# Side-chain swaps in a minibinder against a Campylobacter DUF177 domain protein

The target was a DUF177 domain protein from Campylobacter.

Target sequence: MKIRFDRLSAIPINFESSIDEVKFSGNIKKFSLNLAKCDGYLTGKLDHICDSCGADIVLNLNEELNLYLSDGIYKDKDDELSNTIEFYNGQIDTDEILISELEAYKSDYFYCDKCKILKGE

Starting binder sequence: HIEILALLKVIKDGRLYTGLFLLKTKNGEIIVPVKYREPFKNRPTTERYIKNKLKQVIKRRIKKYEKKLNQ

In silico complex, binder last:
Amino acid sequence: MKIRFDRLSAIPINFESSIDEVKFSGNIKKFSLNLAKCDGYLTGKLDHICDSCGADIVLNLNEELNLYLSDGIYKDKDDELSNTIEFYNGQIDTDEILISELEAYKSDYFYCDKCKILKGE
Amino acid sequence: HIEILALLKVIKDGRLYTGLFLLKTKNGEIIVPVKYREPFKNRPTTERYIKNKLKQVIKRRIKKYEKKLNQ
């Protein structure tokens, strides 16, 4: 879903994006001159691979996302915990946000039930 | 209590980035590799963007470990 930054106001607008069985939904509002605030949820099922044996597994997502969306390059503040995502050409692309957050989620370690049992002894 | 001391190095292999983080634990300092695959071909990727994504991953991992310790 593409949202024009210049159409945002203090009144939040709803958005929804999906890819396969994963949904990213919530609201976006203008936060400052060059920032929007995105509050949403990442939910659903994500295909992945066991980090121990390589077997196919399914991850169940239930993640709250609270993001700042920057019109162009965002210069860091001291707050390294702010999740700021840059957008281009005055357009916020919620599908791109979904894809980027999924790749970050997948970067952790996940194990199939068999490998969890073997580690649990 | 786990604390991020530094991001020591970022290694690029195509669109796969590996960050080596120095962490302080109660048992001493350890180096932990963190991976992030950039999904976009046609978008400029900045070092700052990648570092922020790598930090996002390690912070999520630390939060998960600390939650287990409180159980």

Nothing was measured at the bench, and all structures and effects on binding are computed predictions.

## Trial 1

Grafting Arg43 to Val, Asn52 to His and Gln56 to His onto the starting binder, the first incumbent, loosened its predicted grip. Binder Arg43 had formed a salt bridge from a loop to target Glu96. On the binder helix, Gln56 had hydrogen-bonded to target Glu101, while Asn52 had no steady partner. The variant could not be placed reliably, and no single swap could be blamed.

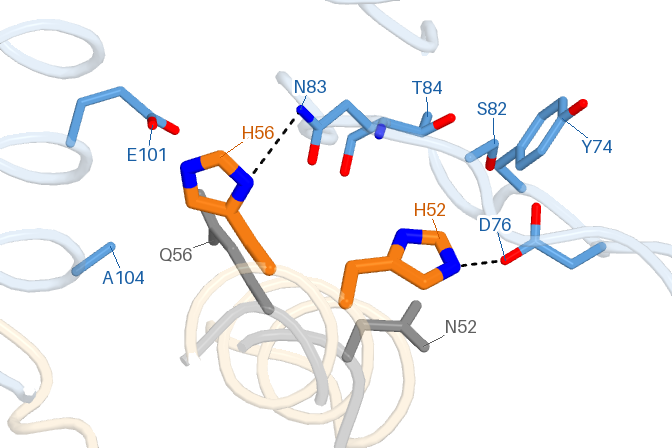
Binder Gln56 to His and Asn52 to His, with old side chains in gray, new ones in orange, and target residues including Asn83, Thr84 and Glu101 in blue. Only one of the repeated predictions is pictured each time, with dashes for its possible hydrogen bonds; some don't hold up in repeat predictions, and the text doesn't count them.

## Trial 2

For predicted binding, Asn52 to Ser alone was harmful. The serine gained a hydrogen bond to the backbone of target Thr84, and binder Ile4 settled against target Leu81. However, binder Tyr49 and Arg60 lost their hydrogen bonds to target Ser100 and the Ala104 backbone, respectively, which may have outweighed the gains.

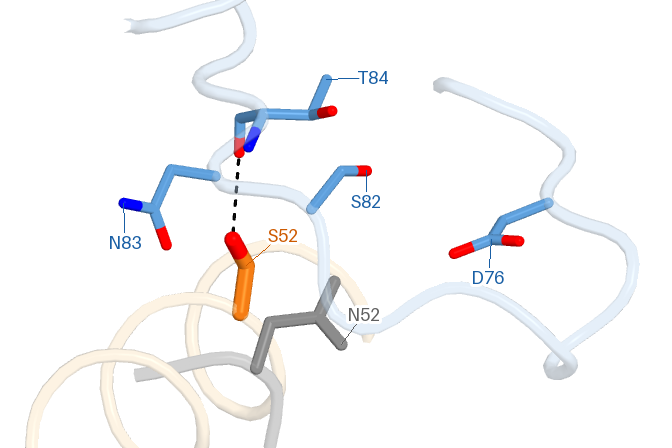
Binder Asn52 to Ser beside target Ser82, Asn83 and Thr84.

## Trial 3

According to the prediction, Gln56 to Glu with Val57 to Thr made the binder far worse at holding the target. In the incumbent, Gln56 bonded to target Glu101 and Val57 rested against target Ala104 and Ser107. No dependable pose emerged, but an acid facing Glu101 could have been repelled, and threonine may have been too polar to replace valine.

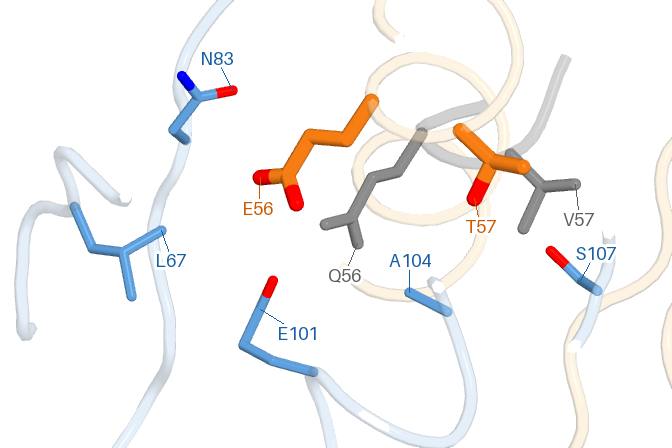
Binder Gln56 to Glu and Val57 to Thr near target Glu101, Ala104 and Ser107.

## Trial 4

Introducing Phe40 to Asp, Lys53 to Leu and Arg60 to Val greatly weakened the modelled grip and left the pose uncertain. Binder Phe40 had covered target Glu96 and Ile99, Lys53 had engaged target Ser100 and Glu101, and Arg60 had reached target Ala104 and Tyr105. Together the swaps stripped an aromatic ring and positive charges from the surface facing this acidic target helix.

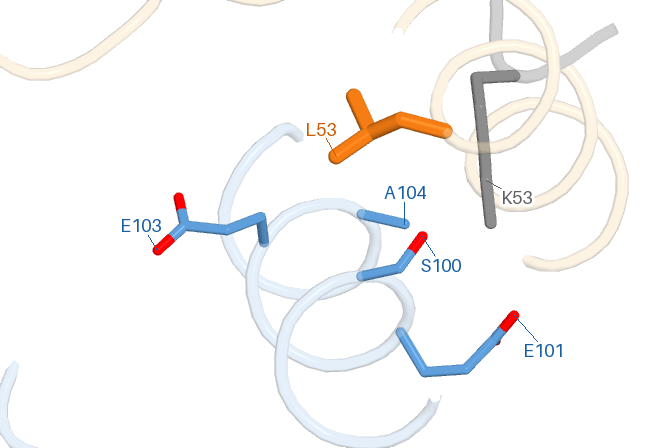
Binder Lys53 to Leu opposite target Ser100, Glu101 and Ala104.

## Trial 5

For computed binding, the combination of Tyr36 to Gly, Arg43 to Thr and Lys59 to Thr was very harmful, yielding no reliable complex. Tyr36, on a binder strand, had bonded to target Ser100 and lain against Glu103 and Ala104, contacts that glycine has no side chain to make. The charge pairing binder Arg43 with target Glu96 also went, whereas Lys59 had only grazed target Leu81.

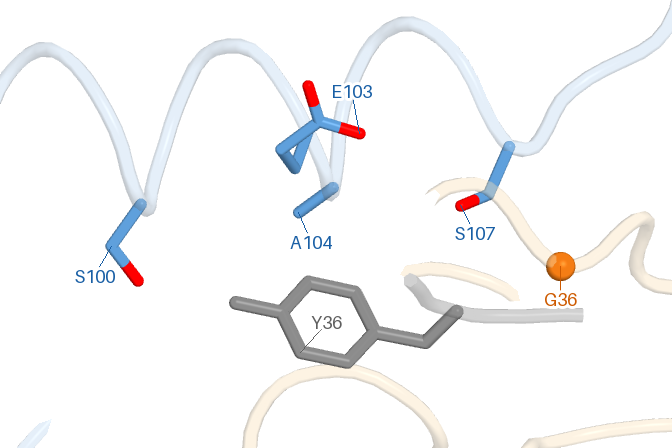
Binder Tyr36 to Gly, laid onto the incumbent's pose, with target Ser100, Glu103 and Ala104.

## Trial 6

Lys35 to Asn, Val57 to His and Lys64 to Val were predicted to make the binder much poorer at holding the target. Binder Lys35 had bonded to target Ser107 through its backbone, which asparagine could in principle preserve. Histidine may have crowded target Ala104 and Ser107, and valine could not replace the salt bridge from binder Lys64 to target Asp108. Without a trustworthy pose, these remained inferences.

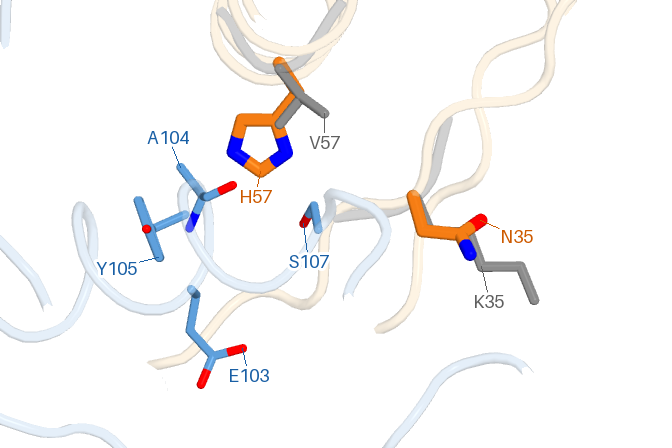
Binder Val57 to His and Lys35 to Asn, overlaid on the incumbent's pose, with target Ala104 and Ser107.

## Trial 7

Grafting Tyr36 to Glu, Arg48 to Gln and Lys59 to Glu onto the incumbent sharply loosened its predicted grip, and its placement became uncertain. Binder Tyr36 had lain against target Glu103 and Ala104, while Arg48 had contacted target Tyr74 and paired with Glu86. Every swap made the binder more negative, probably a poor match for this acidic surface.

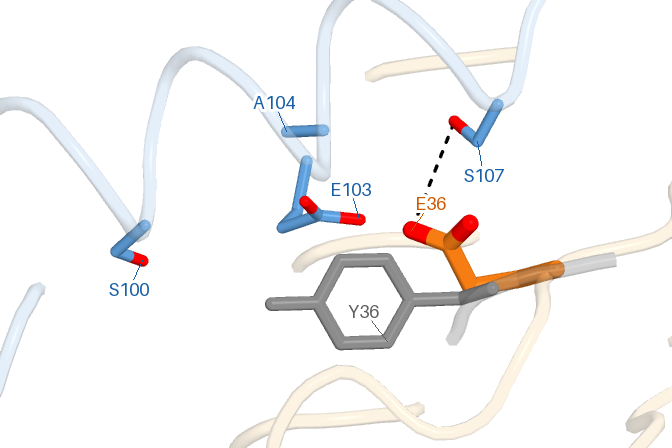
Binder Tyr36 to Glu facing target Ser100, Glu103 and Ala104.

## Trial 8

For modelled binding, Tyr36 to Phe was harmful. The ring stayed against target Glu103 and Ala104, but removing the hydroxyl ended the hydrogen bond to target Ser100. Binder Arg60 also lost its bond to the target Ala104 backbone. In this background, ring packing apparently did not make up for the missing polar contacts.

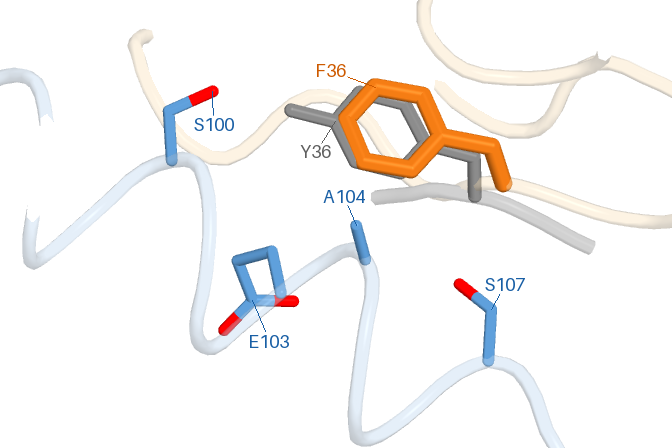
Binder Tyr36 to Phe beside target Ser100, Glu103 and Ala104.

## Trial 9

In the prediction, Pro39 to Val, Arg60 to Lys and Arg61 to Glu left the binder far less able to hold the target, with no dependable pose. Binder Pro39 had nestled against target Ile99 and Glu103, and Arg60 against target Tyr105. Binder Arg61 had contacted target Ser107 and Tyr109 and formed a salt bridge with Asp108. Reversing that charge was a plausible cause, although it was not isolated.

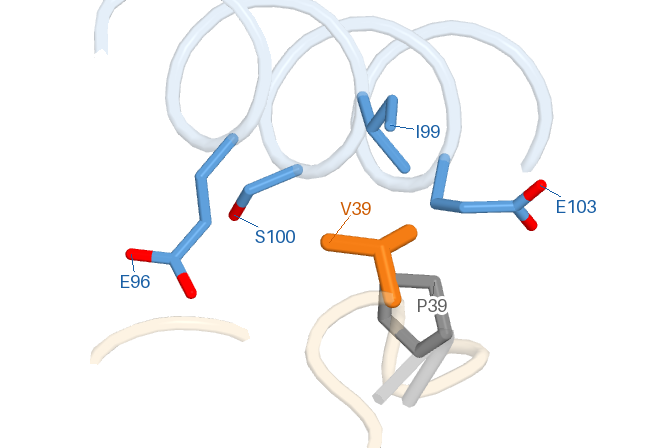
Binder Pro39 to Val, laid onto the incumbent's pose, with target Ile99 and Glu103.

## Trial 10

Placing Arg60 to Tyr on the incumbent weakened its computed grip. The new ring lay against target Glu63, Ala104 and Tyr105 and hydrogen-bonded to Glu101, while binder Lys63 gained a salt bridge to target Glu63. In exchange, binder Tyr49 and Gln56 lost their bonds to target Ser100 and Glu101, and binder Arg61 left target Tyr109. The tyrosine seemed to fit at its neighbours' expense.

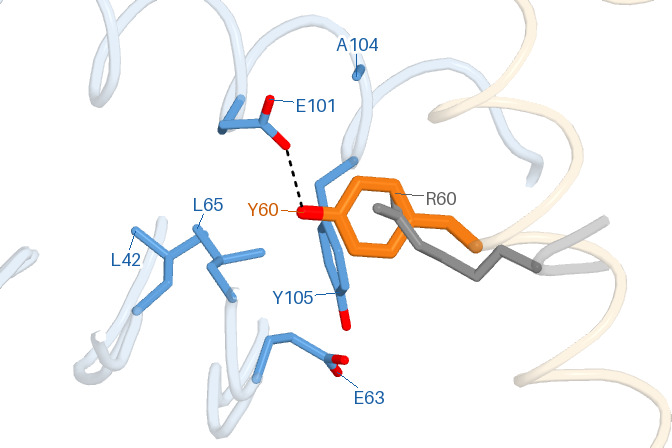
Binder Arg60 to Tyr among target Glu63, Glu101, Ala104 and Tyr105.

## Trial 11

For predicted binding, Lys64 to Tyr was severely harmful. The lysine, late in the binder helix, had formed a salt bridge with target Asp108, which a neutral ring cannot do. This lone swap left no reliable pose, suggesting that the charge pair mattered greatly or that the ring was hard to accommodate.

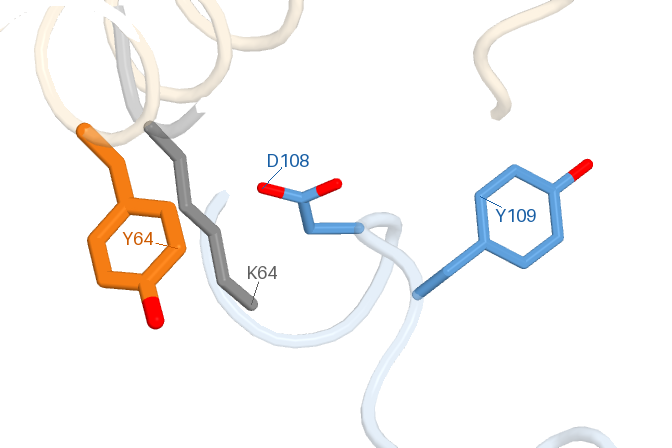
Binder Lys64 to Tyr near target Asp108 and Tyr109.

## Trial 12

According to the prediction, Pro44 to Ile with Arg61 to His made the binder far worse at holding the target. Binder Pro44 had only brushed target Tyr88, whereas Arg61 had engaged target Ser107, Asp108 and Tyr109. The new pose was unresolved. A shorter, mostly neutral histidine probably could not keep the salt bridge, though losing proline may also have altered the loop.

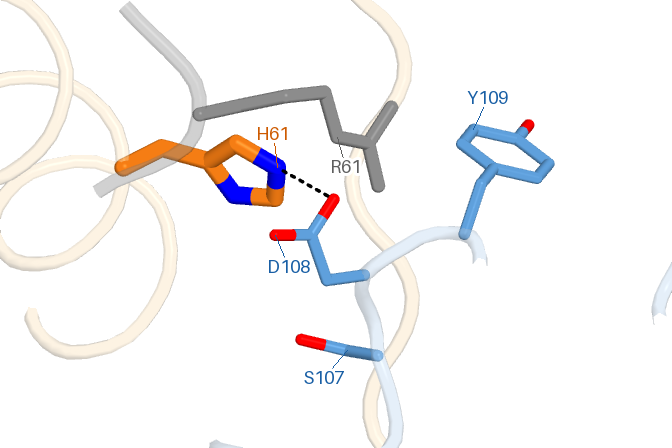
Binder Arg61 to His beside target Ser107, Asp108 and Tyr109.

## Trial 13

Grafting Asn52 to Ser, Lys53 to Arg and Arg60 to Tyr onto the incumbent improved its predicted grip, and all three swaps were carried forward. Binder Ser52 bonded to target Asn83 and the Thr84 backbone. Binder Arg53 kept lysine's links to target Ser100 and Glu101, added a bond to Asn83 and leaned on Ile85. Binder Tyr60 made the same contacts as in trial 10, and Arg61 again left target Tyr109.

This time binder Tyr49 and Gln56 kept their hydrogen bonds and gained packing against target Ile85 and Ala104, and binder Arg43 bonded to the target Glu86 backbone. Since Ser52 and Tyr60 had each fared worse alone, the benefit depended on Arg53 or on the combination. Arginine's broad guanidinium group may have tied neighbouring target segments together, but it was never tried separately.

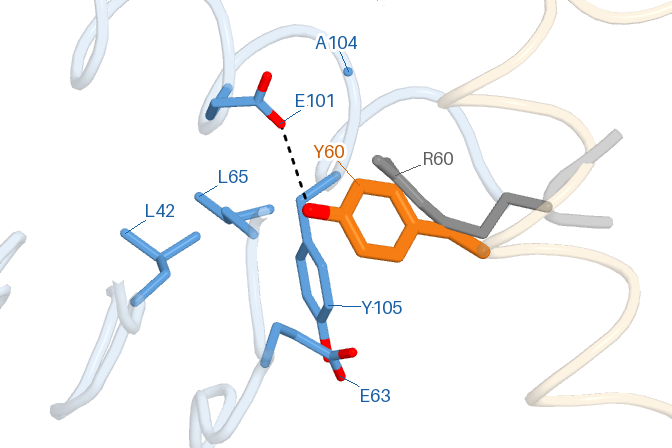
Binder Arg60 to Tyr with target Glu63, Glu101, Ala104 and Tyr105.

## Trial 14

For modelled binding, Phe40 to Gln with Lys59 to Glu was very harmful, and the variant could not be placed with confidence. Binder Phe40 had covered target Glu96 and Ile99, while Lys59 had scarcely reached target Ser82. Lost hydrophobic packing was a likely cost, but added negative charge could also have contributed.

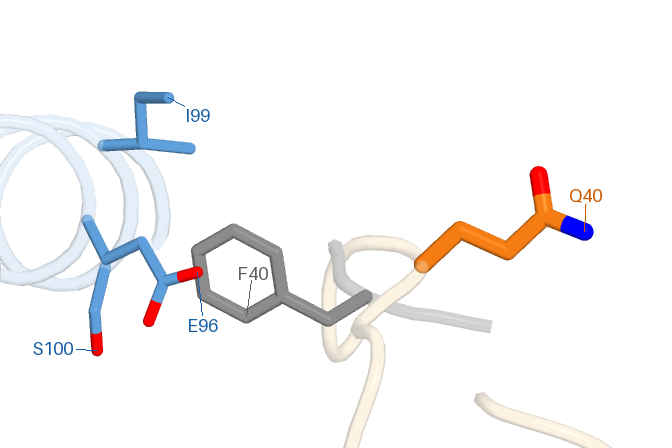
Binder Phe40 to Gln, overlaid on the incumbent's pose, with target Glu96, Ile99 and Ser100.

## Trial 15

Tyr49 to Ala was predicted to make the binder worse at holding the target. From the binder helix, the tyrosine had rested on target Ile85 and bonded to Ser100. Alanine touched only target Glu86, and binder Arg43 lost its bond to that residue's backbone. A methyl group appeared too short to span this site.

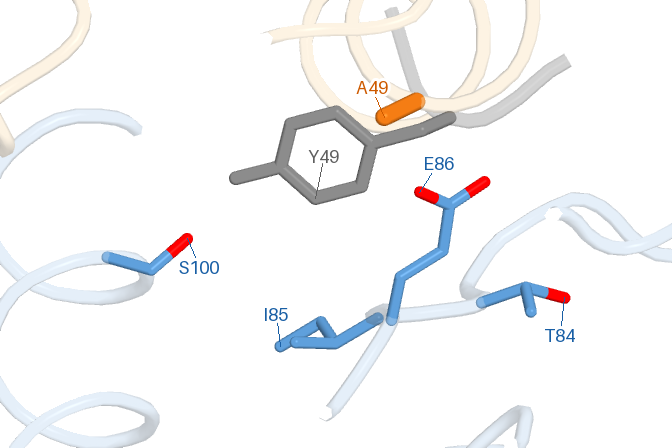
Binder Tyr49 to Ala near target Ile85, Glu86 and Ser100.

## Trial 16

Introducing Arg48 to Lys and Tyr60 to Leu greatly loosened the incumbent's computed grip. Binder Lys48 stayed on target Tyr74 but lost Asp76. Binder Leu60 retained target Ala104 and Tyr105 but gave up Glu63 and the hydrogen bond to Glu101. Elsewhere, binder Tyr49 traded its bond to target Ser100 for packing on Glu86, and binder Gln56 and Lys64 parted from target Ala104 and Phe110. Keeping charge at one site and hydrophobicity at the other was apparently insufficient.

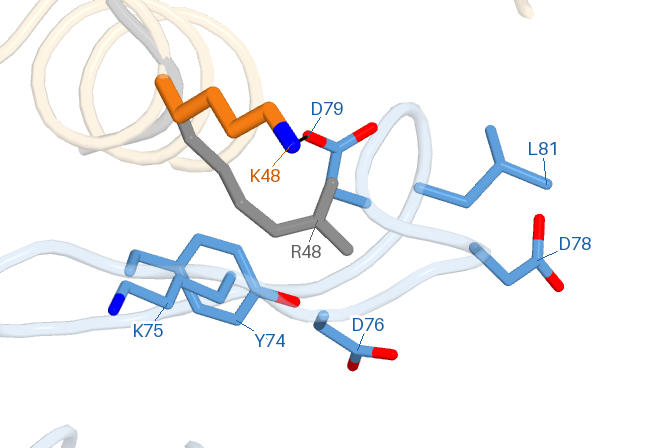
Binder Arg48 to Lys beside target Tyr74, Asp76 and Asp79.

## Trial 17

For predicted binding, Ser52 to Asn with Arg53 to Phe was strongly detrimental and gave no trustworthy pose. The outgoing binder pair had supported a polar network involving target Asn83, Thr84, Ser100 and Glu101. A phenyl ring could supply neither arginine's hydrogen bonds nor its salt bridge, and Asn52 had lacked a steady partner in the starting binder, so both swaps may have contributed.

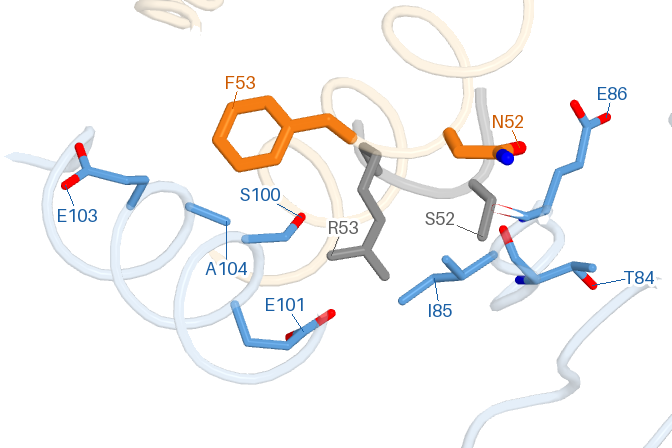
Binder Arg53 to Phe and Ser52 to Asn with target Thr84, Ile85, Ser100 and Glu101.

## Trial 18

According to the prediction, Tyr36 to Phe made the binder better at holding the target, and the swap joined the incumbent. As in trial 8, the ring stayed against target Glu103 and Ala104 and the bond to Ser100 disappeared, but now nothing was lost elsewhere. The swaps from trial 13 may have made the hydroxyl dispensable, although the contacts did not explain why removing it helped.

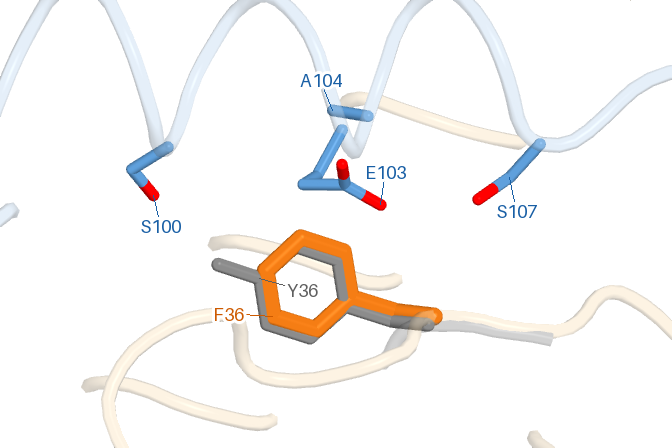
Binder Tyr36 to Phe with target Ser100, Glu103 and Ala104.

## Trial 19

Grafting Arg15 to Gln and Lys55 to Gly onto the incumbent improved its predicted grip, and both were kept. Binder loop position 15 had no steady target contact before or after, and helix position 55 went from none to grazing target Leu81.

The larger changes lay elsewhere. Binder Phe21 met target Leu81, binder Arg48 exchanged its bond to the target Tyr74 backbone for bonds to the backbones of Asp79 and Glu80, and binder Gln56 left target Ala104. Removing the lysine side chain may have let this target loop approach, but neither swap was tested alone.

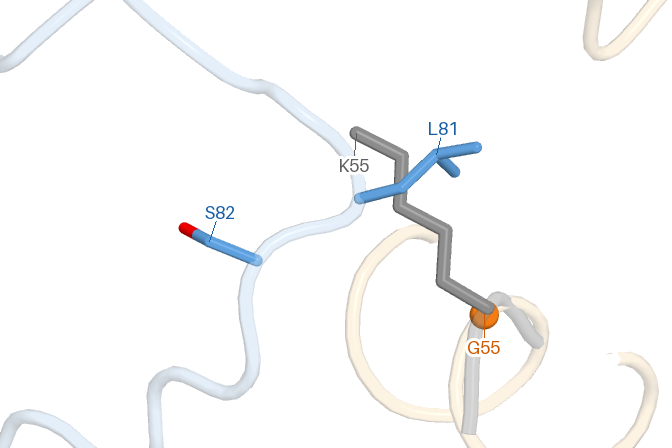
Binder Lys55 to Gly near target Leu81 and Ser82.

## The final design and what the target favors

The trial 19 design was the best overall, with a confidently modelled interface and far better predicted binding than the start. It carried Arg15 to Gln, Tyr36 to Phe, Asn52 to Ser, Lys53 to Arg, Lys55 to Gly and Arg60 to Tyr.

Final binder sequence: HIEILALLKVIKDGQLYTGLFLLKTKNGEIIVPVKFREPFKNRPTTERYIKSRLGQVIKYRIKKYEKKLNQ

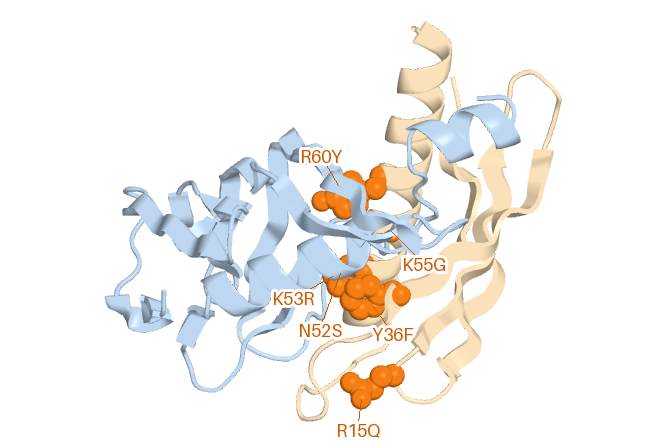
The final complex, with the target in pale blue, the binder in pale orange and side chains that differ from the start as orange spheres.

The predictions favored covering the target helix from Glu96 to Tyr105 with aromatic or compact nonpolar side chains: binder Phe36, Pro39, Phe40, Val57 and Tyr60. Alongside them, binder Tyr49, Ser52, Arg53 and Gln56 supplied hydrogen bonds to target Asn83, Thr84, Ser100 and Glu101. Long basic residues flanked this core, with binder Arg48 and Lys51 at the target loop around Glu80, and binder Arg61 and Lys64 at target Asp108. Hydrophobic binder Leu7 and Phe21 met target Leu81, possibly helped by the small residue at binder position 55.

The predictions disfavored shrinking binder Tyr49 to alanine or replacing Lys64 with tyrosine, as well as combinations that added acids or removed the rings at binder positions 36 and 40. Ser52, Tyr60 and Phe36 each hurt the starting binder when introduced alone, and were favored only in designs that carried Ser52, Arg53 and Tyr60 together.